Researcher: The target is the biotin carboxyl carrier protein subunit of acetyl-CoA carboxylase from Chloroflexota.

Target sequence: MPTFDVIIQGKTYHVEIPDPGASAPAPAELPRRPRVPVARPAVPVSGNDGDEVRAPMPGTILSIEAAVGQAVDSGQVLCTLEAMKMKNPIRAIRAGTVATIAVQVGQTVAYGDLLVTLA

Starting minibinder: GGWHEIEMPEEFMRAFMRINMYVGRQAERTGSPVYRDLFREMMDAYRRAETAAELRRRVRLRVRRP

Modelled complex:
Amino acid sequence: MPTFDVIIQGKTYHVEIPDPGASAPAPAELPRRPRVPVARPAVPVSGNDGDEVRAPMPGTILSIEAAVGQAVDSGQVLCTLEAMKMKNPIRAIRAGTVATIAVQVGQTVAYGDLLVTLA
Amino acid sequence: GGWHEIEMPEEFMRAFMRINMYVGRQAERTGSPVYRDLFREMMDAYRRAETAAELRRRVRLRVRRP
Repeated sequence: MPTFDVIIQGKTYHVEIPDPGASAPAPAELPRRPRVPVARPAVPVSGNDGDEVRAPMPGTILSIEAAVGQAVDSGQVLCTLEAMKMKNPIRAIRAGTVATIAVQVGQTVAYGDLLVTLA
Repeated sequence: GGWHEIEMPEEFMRAFMRINMYVGRQAERTGSPVYRDLFREMMDAYRRAETAAELRRRVRLRVRRP
């Protein structure tokens, strides 16, 4: 599990990022309370990790390499974001099939904007 | 383990993007002031820089591999 230091404005931040595809940091287990299944399906939170590929920073969509219905592997380039005068490949963090492409070439995006969804 | 500073522009941008997305997501999900502060600082540095070289002068990234 990679550990990063971010040094910015004279401060150092320690960040541990779980490996892609490993959900080991999930709460180890539910309360030991043996209970009837709670029929509260409000738990499903949209924004599944890996199912939604979102812009990691503001920029402009330079090209779109993925197509709806395309099978992609982990690490496969889905689109290219121009930021900092560089071409920044935006990659799938898991394997899947492209379900939607929410952006167009030339479109300006902000942090967190949806780019691609995988199924 | 040993710390390794990320100096190559492409590797730096990949790491910056990975960290920024994670930190932003954690700030939103947990409300942590530390993650909110880091996210704000990273986005401020990004906004002020016009190139990866300028961003690297404002933000240093080091990685420790297991």

Modeller: All structures and binding effects here are predicted, not measured.

Researcher: What happens with Ile19→Tyr and Val23→Leu, both in the binder's first helix?

Modeller: Ile19 rests against target Phe4, Val6 and Ile17, and Val23 against target Val15. The mutant is predicted to bind far more weakly. It has no reliable placement on the target. Larger side chains may crowd this hydrophobic patch, but neither replacement can be blamed alone.

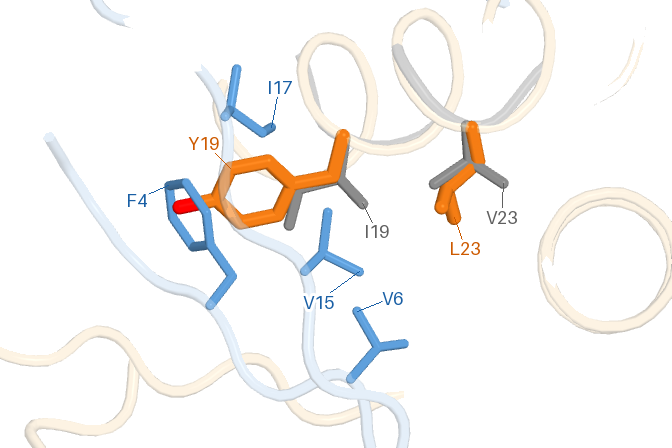
Ile19→Tyr and Val23→Leu overlaid on the earlier pose, with old side chains gray, new ones orange, and target Phe4, Val6, Val15 and Ile17 blue. These views use one predicted model apiece and draw its polar contacts as dashes; the text goes by what most predictions agree on, which may be fewer bonds.

Researcher: And Ala49→Pro, in the loop after the second helix?

Modeller: Ala49 only grazes target Met84. The modelled interaction gets weaker. Pro49 makes a backbone hydrogen bond to target Arg91, and salt bridges appear elsewhere, but binder Asn20 loses its hydrogen bond to the target's Pro56 backbone. Proline's rigidity may alter how the binder sits.

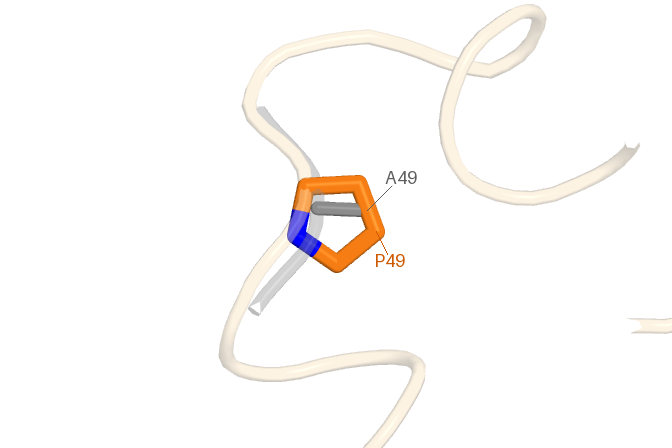
Ala49→Pro, with no target residue near enough to draw.

Researcher: What about Glu41→Ala in the second helix?

Modeller: Glu41 touches target Ile8 and Gln9 and forms a salt bridge with Lys11. This mutant is predicted to bind more tightly and becomes the incumbent, the design that later replacements build on. Ala41 keeps only the Ile8 contact. Perhaps a small, helix-friendly nonpolar residue beside Ile8 is worth more than the salt bridge.

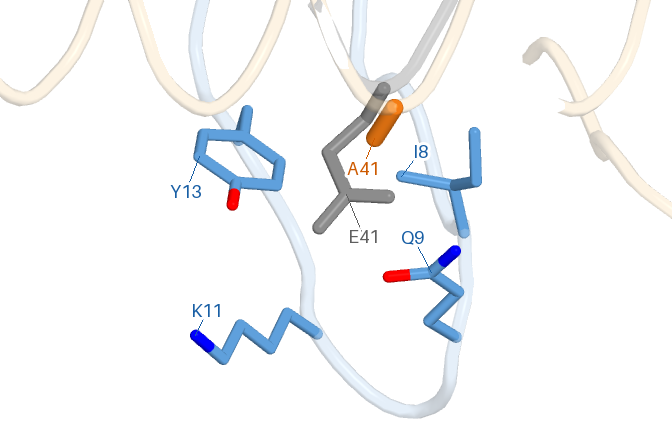
Glu41→Ala with target Ile8, Gln9, Lys11 and Tyr13.

Researcher: How do Val34→Glu in the second helix and Ala52→Pro in the third fare together?

Modeller: Val34 lies against target Tyr13, and Ala52 against target Met86. The pair is strongly disfavored by the calculation. The binder shifts, Glu34 finds no lasting partner, and Pro52 merely brushes target Ser74 and Gly75. First-helix contacts with target Met86 and Met57 are lost too. Charge at a hydrophobic contact, proline in a helix, or both could be responsible.

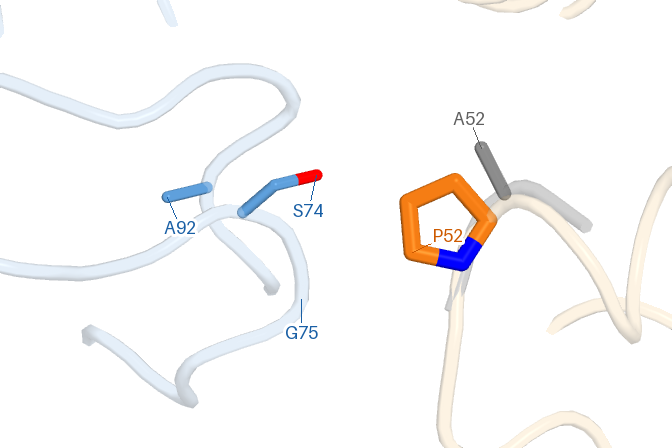
Ala52→Pro with target Ser74, Gly75 and Ala92.

Researcher: What does Phe39→His do in the second helix?

Modeller: Phe39 leans on target Tyr111. The replacement is predicted to be advantageous and joins Ala41 in the incumbent. His39 keeps that contact, while binder Met43 now also reaches Tyr111 and binder Ala49 settles against target Met84. A smaller, more polar ring may let its neighbours fit more closely.

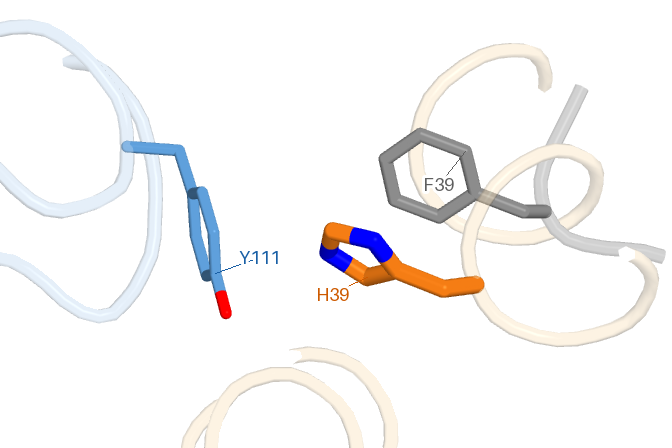
Phe39→His beside target Tyr111.

Researcher: And Met42→Tyr, one turn along?

Modeller: Met42 lightly touches target Val6 and Ile8. The modelled interaction gets much weaker. Tyr42 makes fuller contact with Val6, but binder Met21 loses target Tyr111. A rigid ring may fit poorly where flexible methionine could adapt.

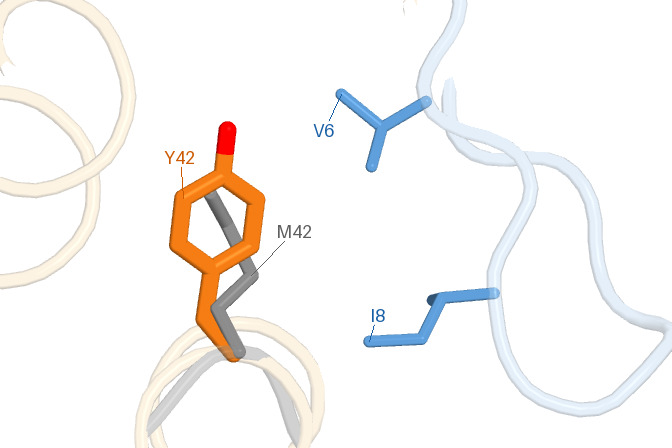
Met42→Tyr with target Val6 and Ile8.

Researcher: What about Tyr22→Met in the first helix?

Modeller: Tyr22 covers target Val15, Ile17 and Pro18. The mutant is predicted to bind more weakly. Met22 retains only Val15, and binder Val23 loses its own contact with that residue. The broad ring probably spans this patch better than a slender chain.

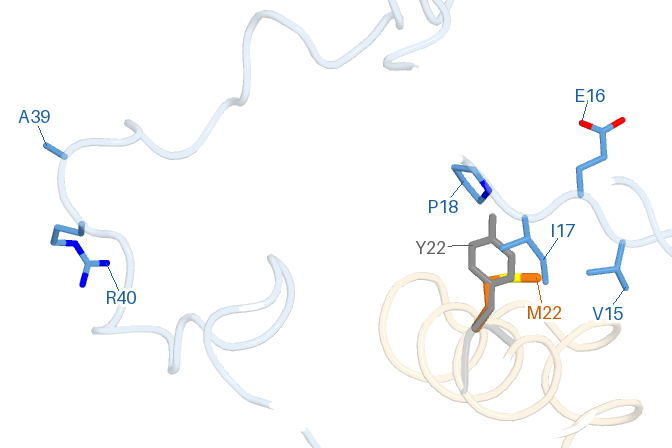
Tyr22→Met with target Val15, Glu16, Ile17 and Pro18.

Researcher: And Ile19→Leu in the same helix?

Modeller: In the incumbent, Ile19 contacts target Phe4 and Val6. Leucine is predicted to be tolerated, with about the same binding, so isoleucine stays. Leu19 additionally reaches target Val15 and Ile17, without evident benefit. The site seems to accept either aliphatic shape at this size.

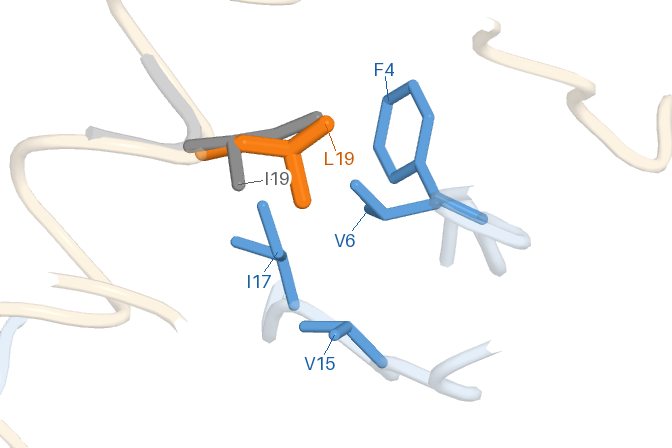
Ile19→Leu among target Phe4, Val6, Val15 and Ile17.

Researcher: How does Tyr22→Thr compare with the incumbent?

Modeller: It removes the ring lying across target Val15, Ile17 and Pro18, and is disfavored by the calculation. Thr22 reaches just Ile17. Like methionine, it covers only part of the patch, supporting the idea that breadth matters here.

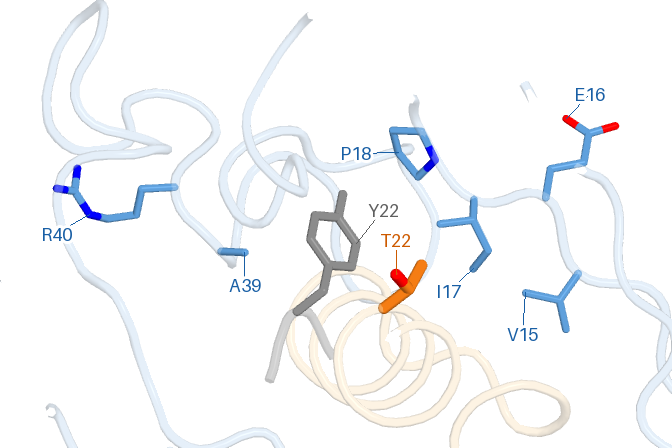
Tyr22→Thr with target Val15, Glu16, Ile17 and Pro18.

Researcher: What about Phe16→Val, also in the first helix?

Modeller: Phe16 presses against target Met57. The replacement is predicted to be damaging. Val16 hardly reaches Met57, and binder Tyr46 loses both its packing against target Pro58 and its hydrogen bond to that backbone. New contacts from binder Ala52 to target Met84 and Met86 apparently do not compensate. Phenylalanine's bulk may support this whole region.

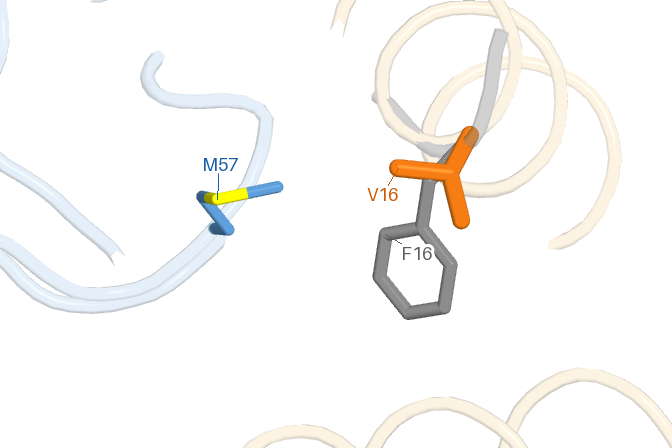
Phe16→Val beside target Met57.

Researcher: And Met13→Glu, a turn earlier?

Modeller: Met13 nestles among target Met57, Met84 and Met86. This mutant is predicted to bind far more weakly. The binder moves, leaving Glu13 against target Ile93. Binder Pro9 and Glu10 lose Met86, and binder Phe16 loses Met57. Burying a carboxylate among methionines is probably too costly.

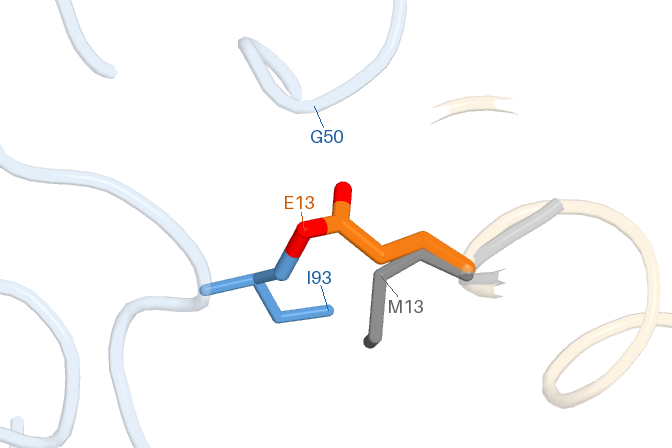
Met13→Glu with target Gly50 and Ile93.

Researcher: What does Arg62→Lys do in the binder's second strand?

Modeller: Arg62 pairs backbone to backbone with target Asp5, forms a salt bridge with it, and touches Ile7. The modelled interaction is essentially unchanged, and arginine stays. Lys62 keeps the backbone hydrogen bond and the Ile7 contact but loses the salt bridge, suggesting that this bridge contributes little.

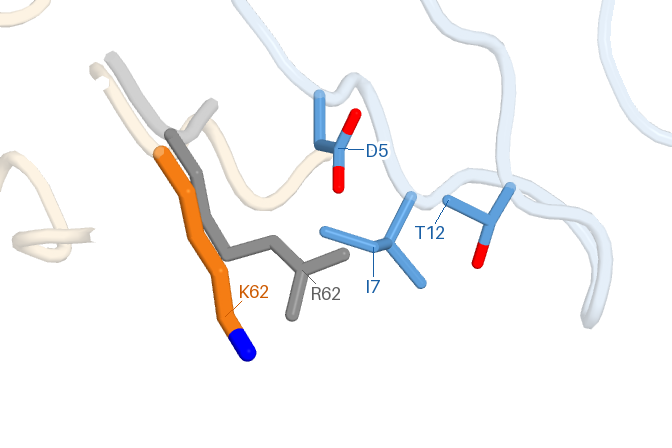
Arg62→Lys with target Asp5, Ile7 and Thr12.

Researcher: What about Glu50→Asp, in the loop before the third helix, with Arg64→Tyr in the second strand?

Modeller: Glu50 skims target Met84 and Lys85, while Arg64 shares a backbone hydrogen bond with target Thr3. The pair is favored by the calculation, and both enter the incumbent. The new residues make the same contacts as the old, and binder Ala49 loses its packing against Met84. The contacts do not explain the gain, and neither replacement can take the credit alone.

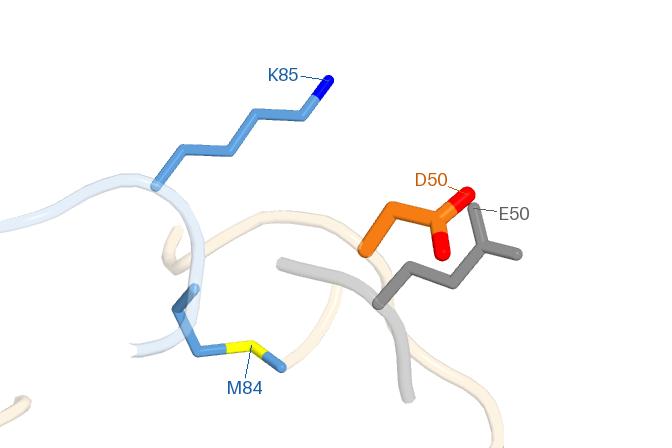
Glu50→Asp near target Met84 and Lys85.

Researcher: And Asp50→Gln at that loop position?

Modeller: Asp50 has only glancing contact with target Met84 and Lys85. The replacement is predicted to be severely damaging. The binder repositions, with Gln50 brushing target Ser74, Gly75 and Arg91, and first-helix contacts to target Met57 and Met86 are lost. Both glutamate and aspartate support the earlier pose, so negative charge near Lys85 may help orient the binder, although no salt bridge is evident.

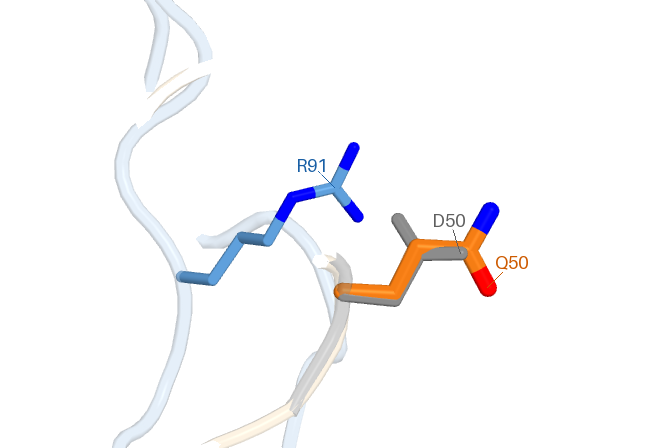
Asp50→Gln with target Arg91.

Researcher: How about Tyr35→Trp with His39→Phe, both in the second helix?

Modeller: Tyr35 has no consistent target partner, and His39 touches target Tyr111. The modelled interaction gets weaker. Phe39 still meets Tyr111, while Trp35 reaches target Val15 and binder Val23 loses it. Undoing the favored histidine probably contributes, and tryptophan may also displace Val23, but this mutant does not separate the effects.

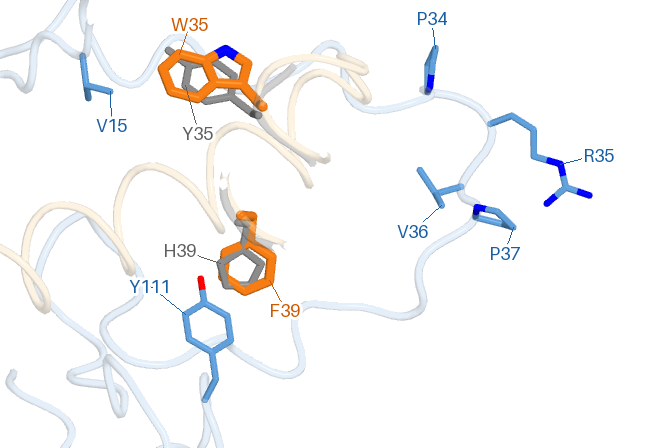
Tyr35→Trp and His39→Phe with target residues including Val15 and Tyr111.

Researcher: And Leu38→Gln with Met42→Phe in that helix?

Modeller: Leu38 sits against target Val6 and Tyr13, and Met42 grazes target Val6 and Ile8. The mutant is predicted to bind much more weakly. Gln38 keeps Tyr13 and hydrogen-bonds to the target's His14 backbone, but loses Val6. Phe42 contacts Val6, Ile8 and Tyr13, while binder Val34 loses Tyr13. A polar amide may be costly in this hydrophobic patch, and the ring may fit as poorly as tyrosine seems to, though their shares are unknown.

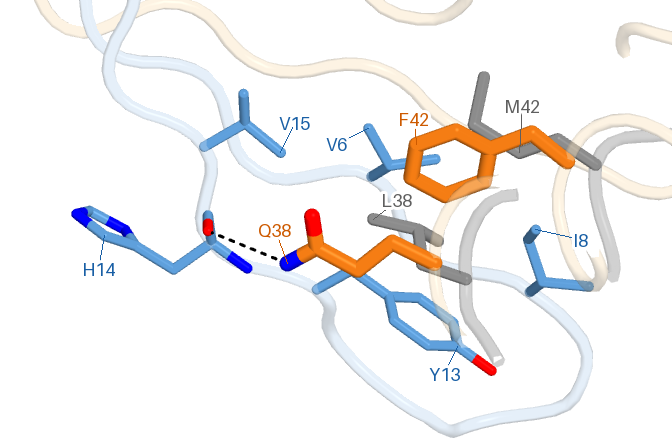
Leu38→Gln and Met42→Phe with target Val6, Ile8, Tyr13, His14 and Val15.

Researcher: Which design comes out best overall?

Modeller: The incumbent carrying Phe39→His, Glu41→Ala, Glu50→Asp and Arg64→Tyr. It is predicted to bind far more tightly than the starting design, with a confidently modelled interface.

Its sequence is: GGWHEIEMPEEFMRAFMRINMYVGRQAERTGSPVYRDLHRAMMDAYRRADTAAELRRRVRLRVYRP

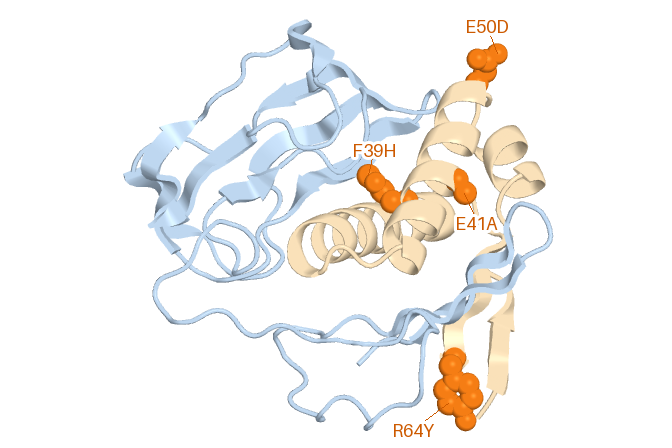
The final complex, with the target pale blue, the binder pale orange, and side chains that differ from the start as orange spheres.

Researcher: What does this target want from a binder?

Modeller: The predictions favor well-fitted hydrophobic side chains over two regions. Around target Met57, Met84 and Met86, they favor nonpolar Met13 and bulky Phe16 on the binder, with Tyr46 hydrogen-bonding to the nearby target Pro58 backbone. Over the target's N-terminal strands, they favor isoleucine or leucine at binder position 19, a broad ring at 22, small alanine at 41 and flexible methionine at 42. Nonpolar Val23, Val34 and Leu38 also line that surface, though they are varied only in double mutants.

Beside target Tyr111, histidine is favored over phenylalanine at binder position 39, and near target Lys85 an acidic residue is favored at binder position 50. The binder's second strand pairs with target Thr3, Asp5 and Ile7 through its backbone, accepting arginine or lysine at 62. Support for Tyr64 comes only in combination with Asp50.

The predictions disfavor glutamate at binder position 13, smaller side chains at 16 and 22, an aromatic ring at 42, proline at 49 and glutamine at 50, as well as enlarging 19 and 23 together. Extra contacts or salt bridges alone do not reliably improve predicted binding.